Client: What is the target, and where does the binder sit?

Consultant: It is a bacterial 8-oxo-dGTP diphosphatase, an enzyme that clears an oxidized DNA building block. The binder, a nanobody, covers a strand edge, a neighboring helical surface and nearby loops. All structures and binding effects here are computed, not measured.

Client: The target sequence is: MIHVSAAIIKKETGEILICQRGAGGVCEYLWEFPGGKLEPGETSEECLLRECREELGIEIMVQELFAQTTYAYPEITIAFSFFRAKLIQGEPKAEVHESIKWVLPVELKFYEFCPADVAVVERLLVNQ

The starting nanobody, numbered sequentially rather than by an antibody scheme, is: QVQLQESGGGLVQAGGSLRLSCAVSGSDVSSLILGWYRQAPGKQREFVASITRLGYTNYRDSVKGRFTISRDNAKNTVYLQMNSLKPEDTAVYYCNAILSIETDTITAYGYWGQGTQVTVSS

A model of the two together, with the target as the first chain:
Amino acid sequence: MIHVSAAIIKKETGEILICQRGAGGVCEYLWEFPGGKLEPGETSEECLLRECREELGIEIMVQELFAQTTYAYPEITIAFSFFRAKLIQGEPKAEVHESIKWVLPVELKFYEFCPADVAVVERLLVNQ
Amino acid sequence: QVQLQESGGGLVQAGGSLRLSCAVSGSDVSSLILGWYRQAPGKQREFVASITRLGYTNYRDSVKGRFTISRDNAKNTVYLQMNSLKPEDTAVYYCNAILSIETDTITAYGYWGQGTQVTVSS
Repeated sequence: MIHVSAAIIKKETGEILICQRGAGGVCEYLWEFPGGKLEPGETSEECLLRECREELGIEIMVQELFAQTTYAYPEITIAFSFFRAKLIQGEPKAEVHESIKWVLPVELKFYEFCPADVAVVERLLVNQ
Repeated sequence: QVQLQESGGGLVQAGGSLRLSCAVSGSDVSSLILGWYRQAPGKQREFVASITRLGYTNYRDSVKGRFTISRDNAKNTVYLQMNSLKPEDTAVYYCNAILSIETDTITAYGYWGQGTQVTVSS
């Protein structure tokens, strides 16, 4: 089973960071919350700090677990953990993503998300 | 446990129409986030359409205006109406469902059907 951590990163304006995947793959051009696979021995928090630095060039403060999702594909199961987070320092840059945006929670409904993120998005729309 | 069974695939001429159905058991469609994905030979599975519990729909750009996702709560079924079909729409189409269980946190599970073949000939 693969473990992935993702961060729902909020800045002072209340906007949430969303990232668009590039060409190729199951989620081509779909939107997601930033994160990645846990490395051996890594906690979810360590993973998110590392991934945010590597992919976006930012520092975050990881807060509480918001959601866990599990996708059981025929050959592989992927477990996702979504954490709320605050932007501490830096401006995110699309170093590996097709695009990135800061959006208000109510605006999330206008973006097409990867399957793993859709339940999280729907919850954010209801319980901002 | 949620189970999904697709039907309605087949061979159709370019410009034609098909309606795919996905019968759902183990949960009400009104409680699920539902979607359609497709996979052509040698390619990765790609998003086609989705409908949330709140009723918001989303579509892959290449199918907007031609495909419509809908659900029928009474029949516990989700549909994909495909109009103006093109050869590039040829693929196995998979139904997807996401069951969300609410506690102090959200726990969600994704389910897939076995797929139905759609072939569009020129």

Each substitution I name is in the nanobody. What about leucine 54 to lysine, in CDR2?

Consultant: Leu54 rests on the target's Glu122 and Val126, with a backbone hydrogen bond to Glu122. Predicted binding is weaker with lysine, and no reliable pose emerges. A charge probably suits Val126 poorly. Leucine stays.

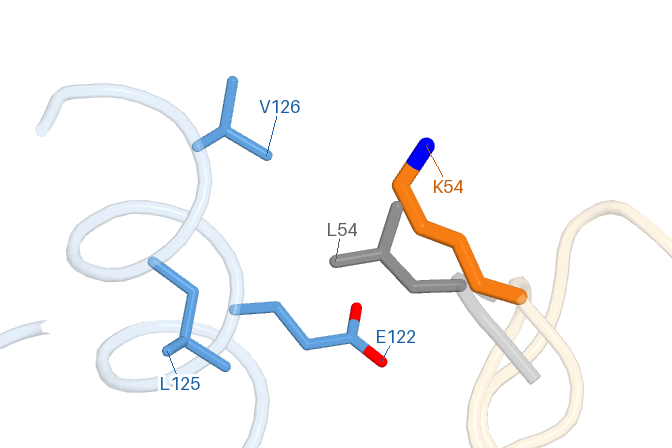
Leucine 54 to lysine near Glu122, Leu125 and Val126, with the old side chain gray, the new orange and target residues blue. Throughout, dashed lines are the polar contacts of just the one model drawn; the text goes by what most predictions agree on, which may be fewer bonds.

Client: And tyrosine 56 to asparagine?

Consultant: This CDR2 ring lies against the target's Lys109. The substitution is computed to be unfavorable, leaving the pose uncertain. Asparagine may be too short to cover lysine's hydrocarbon stem. Tyrosine remains.

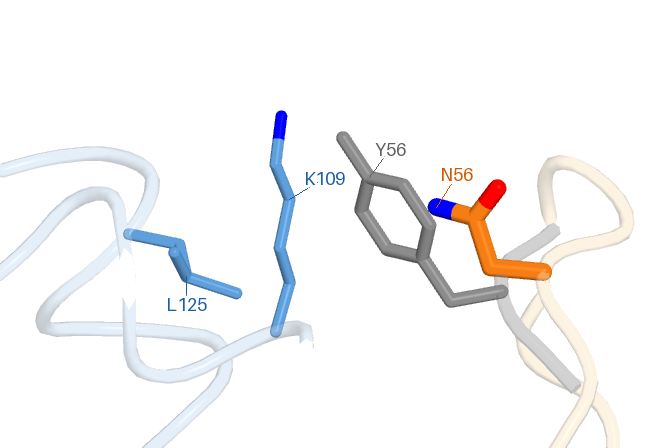
Tyrosine 56 to asparagine, overlaid on the earlier pose near target Lys109 and Leu125.

Client: What does glycine 110 to lysine do?

Consultant: Gly110, in CDR3, forms a backbone hydrogen bond with the target's Thr70. Predicted binding becomes much weaker, with no dependable pose. A side chain may crowd the strand pairing, so the starting sequence is still the working design.

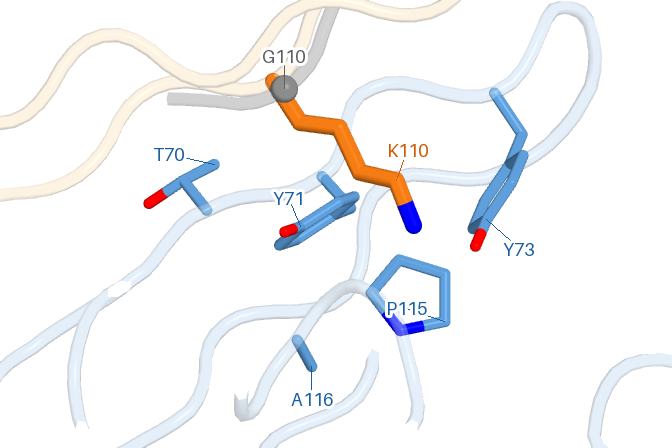
Glycine 110 to lysine, overlaid on the earlier pose near target Thr70, Tyr71 and Pro115.

Client: Take serine 100 to methionine together with alanine 108 to leucine.

Consultant: Both are in CDR3. Ser100 has no consistent partner, while Ala108 pairs its backbone with the target's Gln68 and Thr70 and touches Thr69. Predicted binding is stronger, and this becomes the working design. Met100 reaches the target's Ala119. Leu108 nestles against Tyr71 and Ala116 and pairs with Thr70 and Ala72, suggesting that CDR3 slides along the strand. Added nonpolar packing probably helps, though this design cannot divide the credit.

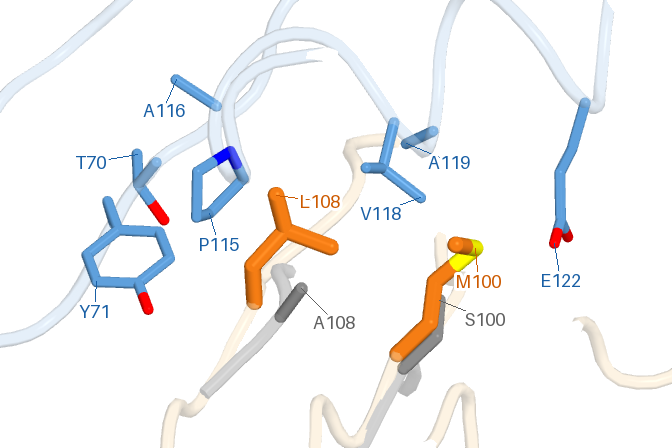
Serine 100 to methionine and alanine 108 to leucine near target Tyr71, Ala116 and Ala119, with the old binder overlaid on the new pose.

Client: How about isoleucine 33 to valine, in CDR1?

Consultant: Ile33 touches the target's Val118 and Glu122. Valine is computed to be favorable and is kept. It contacts only Val118, which the binder's Met100 now reaches too, perhaps because the trim makes room.

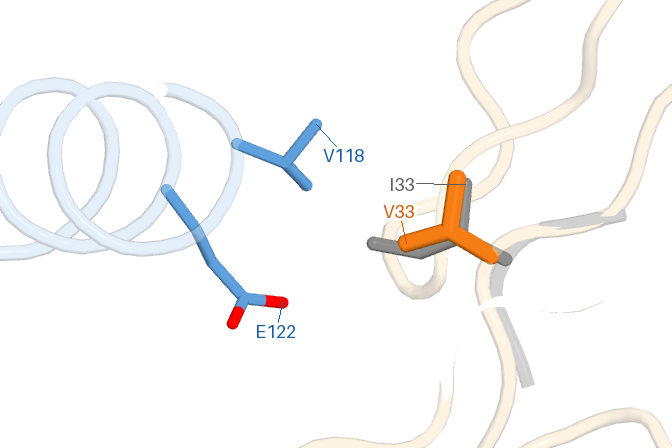
Isoleucine 33 to valine beside target Val118 and Glu122.

Client: Serine 50 to histidine, with threonine 57 to glutamine?

Consultant: In CDR2, Ser50 hydrogen-bonds to the target's Glu112 and Thr57 grazes Lys109. The pair gives weaker predicted binding and is dropped. His50 only brushes the target's Phe113, and Gln57 finds no lasting partner. The lost hydrogen bond may matter, but either substitution could be responsible.

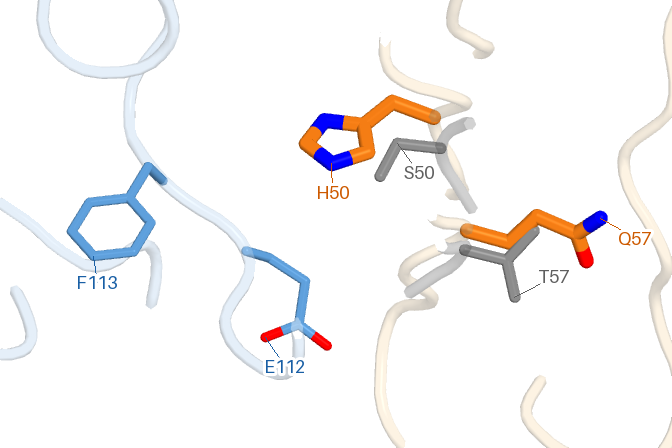
Serine 50 to histidine and threonine 57 to glutamine, with target Glu112 and Phe113.

Client: What happens with arginine 53 to glutamate?

Consultant: Arg53, in CDR2, forms a salt bridge with the target's Glu122. Reversing the charge is computed to be highly unfavorable, and the pose becomes unreliable. Repulsion likely replaces attraction. Arginine stays.

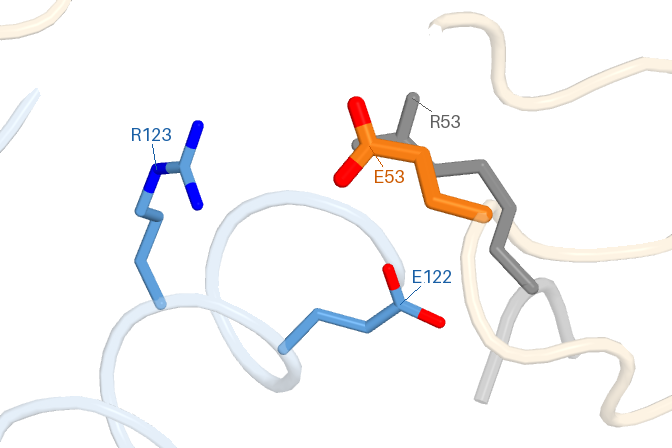
Arginine 53 to glutamate near target Glu122 and Arg123.

Client: And threonine 107 to glutamine, in CDR3?

Consultant: Thr107 only skims the target's Thr70. Predicted binding is stronger, so glutamine joins the working design. Its own contact is just as light. The binder's Thr105 gains packing on the target's Thr69, but the cause of the improvement is unclear.

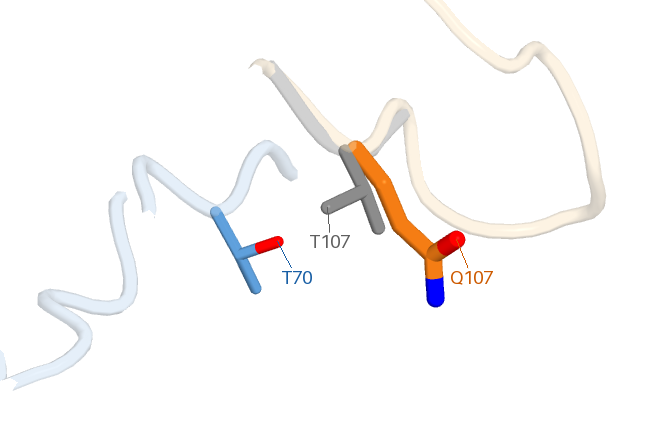
Threonine 107 to glutamine beside target Thr70.

Client: What about threonine 105 to tyrosine?

Consultant: This CDR3 threonine sits against the target's Gln68 and Thr69. With tyrosine, predicted binding is far weaker and no trustworthy pose appears. The ring may be too bulky, and it is not kept.

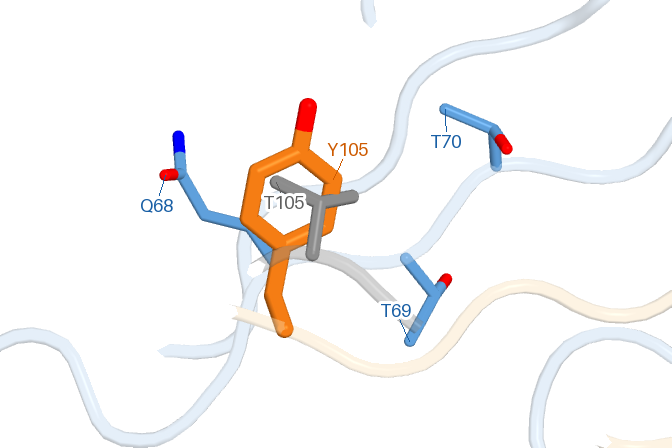
Threonine 105 to tyrosine, overlaid on the earlier pose near target Gln68, Thr69 and Thr70.

Client: Threonine 105 to glutamate, then?

Consultant: From the same Gln68 and Thr69 contacts, this is computed to be very unfavorable. Glu105 touches Gln68 but loses Thr69, so a long, charged side chain seems a poor fit. Threonine remains.

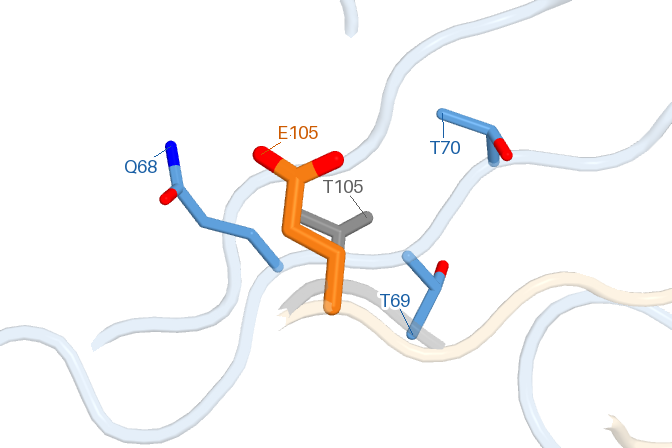
Threonine 105 to glutamate beside target Gln68, Thr69 and Thr70.

Client: How does serine 50 to histidine fare alone?

Consultant: Ser50 still has its hydrogen bond to the target's Glu112. Predicted binding is much weaker. Histidine merely grazes Glu112, Phe113 and Val118, suggesting that the ring cannot replace a small, well-placed hydroxyl. Serine stays.

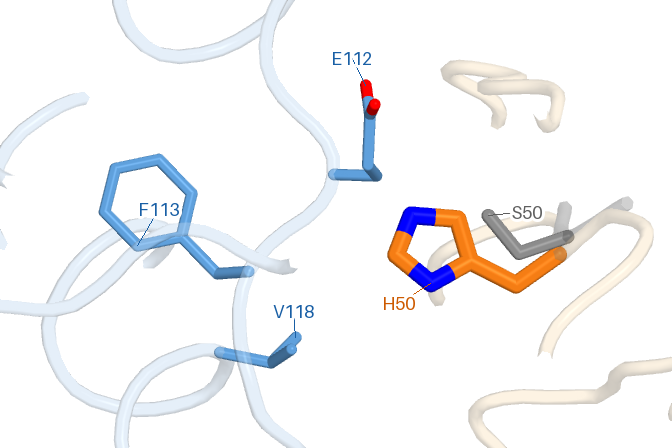
Serine 50 to histidine near target Glu112, Phe113 and Val118.

Client: Asparagine 58 to lysine?

Consultant: Asn58, in CDR2, hydrogen-bonds to the backbone of the target's Lys109 and lies against Tyr111 and Glu112. Lysine is computed to be strongly unfavorable, without a credible pose, and is dropped. Despite the nearby acid, a short amide probably matters more than a positive charge.

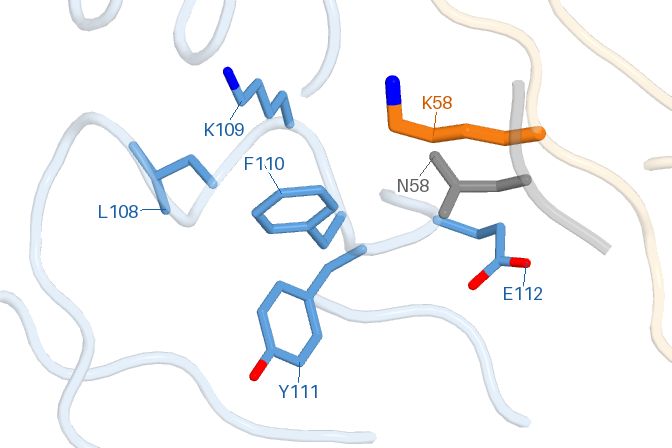
Asparagine 58 to lysine near target Lys109, Tyr111 and Glu112.

Client: What of glutamine 107 to lysine?

Consultant: Gln107 lightly touches the target's Thr70. Weaker binding is predicted, so glutamine stays. Lysine makes the same faint contact, which leaves the difference unexplained.

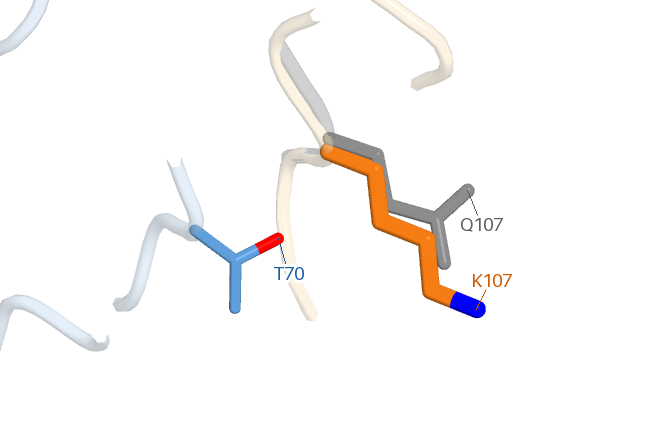
Glutamine 107 to lysine beside target Thr70.

Client: And isoleucine 98 to valine, in CDR3?

Consultant: Ile98 presses on the target's Pro115. Predicted binding is far weaker, and the pose is in doubt. Valine is just one carbon smaller, but that reach may be needed to meet the proline. Isoleucine is retained.

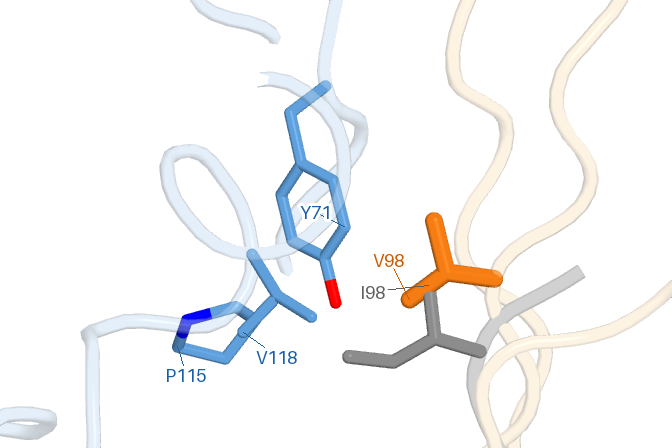
Isoleucine 98 to valine near target Tyr71, Pro115 and Val118.

Client: Suppose we take leucine 108 to alanine.

Consultant: Leu108 contacts the target's Tyr71 and Ala116 and pairs with the backbone of Thr70 and Ala72. The reversal is computed to be very unfavorable, even with Met100 present. Alanine loses the pairing and only brushes Thr69, Thr70 and Tyr71. Leucine's side chain seems to anchor the strand, and it stays.

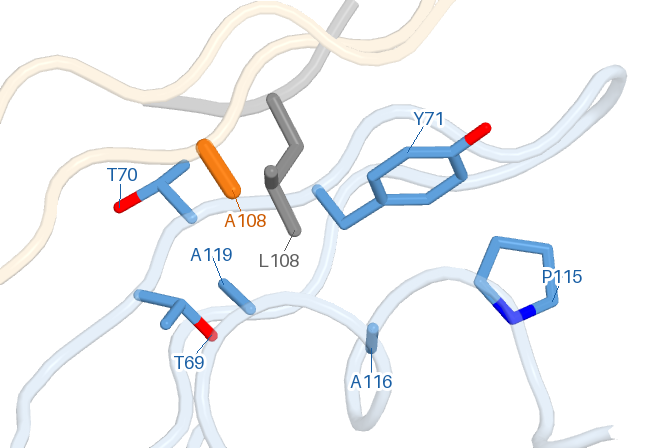
Leucine 108 to alanine near target Thr70, Tyr71 and Ala116.

Client: Threonine 105 to valine?

Consultant: Thr105 still leans on the target's Gln68 and Thr69. Predicted binding is stronger, and valine enters the working design. It keeps those contacts and swaps a hydroxyl for a methyl. Considering tyrosine and glutamate too, this spot appears to prefer a compact, branched, nonpolar residue.

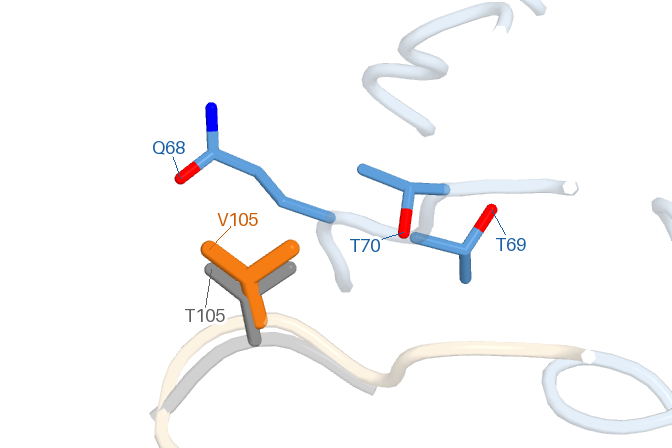
Threonine 105 to valine beside target Gln68, Thr69 and Thr70.

Client: How about glycine 110 to threonine?

Consultant: Gly110 now only grazes the target's Tyr71. Much weaker binding is predicted. Threonine packs against Tyr71 and hydrogen-bonds to it, but the binder's Leu108 loses its backbone bond to Ala72, and Leu54 leaves Val126. As with lysine, a side chain here may disturb the strand pairing. Glycine stays.

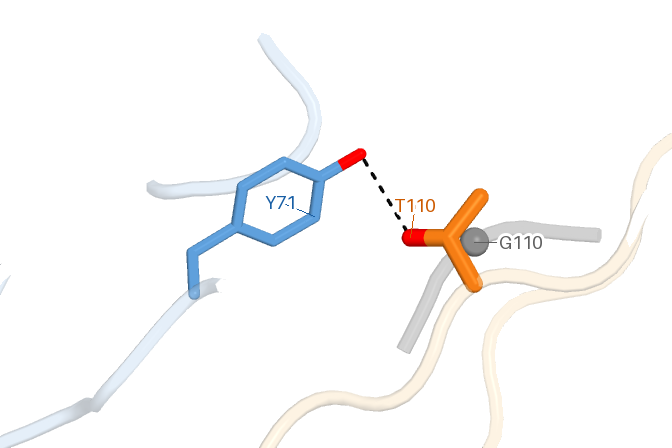
Glycine 110 to threonine beside target Tyr71.

Client: And tyrosine 56 to tryptophan with asparagine 58 to aspartate?

Consultant: Tyr56 lies on the target's Lys109 and Leu125, while Asn58 bonds to the Lys109 backbone and touches Tyr111 and Glu112. Together the substitutions are computed to be highly unfavorable, with no reliable pose, and both are dropped. Aspartate cannot donate asparagine's hydrogen bond and may repel Glu112, while tryptophan may be too large. Their effects cannot be separated.

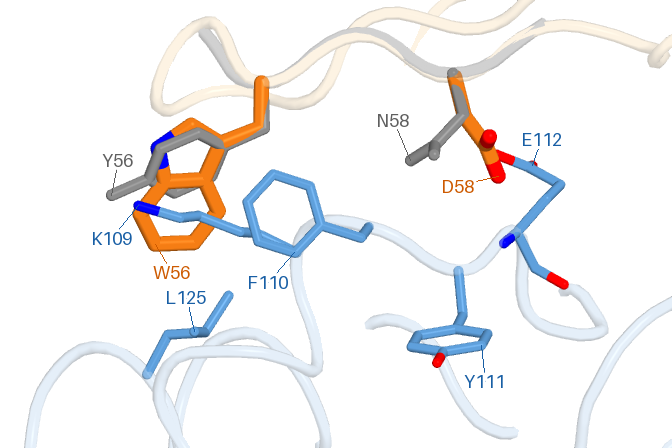
Tyrosine 56 to tryptophan and asparagine 58 to aspartate, overlaid on the earlier pose near target Lys109, Glu112 and Leu125.

Client: Which design is best overall?

Consultant: The one carrying Val33, Met100, Val105, Gln107 and Leu108. Its predicted binding is far stronger than the starting design's, and its interface is modelled with confidence. Its sequence is: QVQLQESGGGLVQAGGSLRLSCAVSGSDVSSLVLGWYRQAPGKQREFVASITRLGYTNYRDSVKGRFTISRDNAKNTVYLQMNSLKPEDTAVYYCNAILMIETDVIQLYGYWGQGTQVTVSS

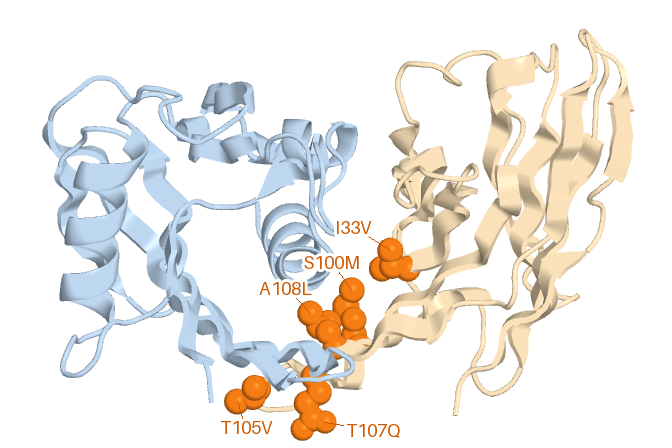
The final complex, with the target pale blue, the binder pale orange and side chains that differ from the start as orange spheres.

Client: So what does this target want from a binder?

Consultant: The predictions favor a CDR3 that pairs with the target's strand from Gln68 to Ala72 through the backbones of Ile106 and Leu108, with compact Val105 before them and glycine at 110. They favor well-sized nonpolar side chains: Leu108 on the target's Tyr71 and Ala116, Ile98 on Pro115, and Val33 on Val118. Met100 also covers Val118 and Ala119, though its own contribution is never isolated. Glutamine is preferred at 107, for unclear reasons.

In CDR2, they favor Ser50's hydroxyl for the target's Glu112, Arg53's positive charge for Glu122 and Asn58's amide for the Lys109 backbone, with Leu54 and Tyr56 covering Leu125, Val126 and Lys109. They argue against shrinking binder positions 56, 98 or 108, adding bulk at 50, 105 or 110, placing lysine at 54, 58 or 107, and putting an acid at 53 or 105.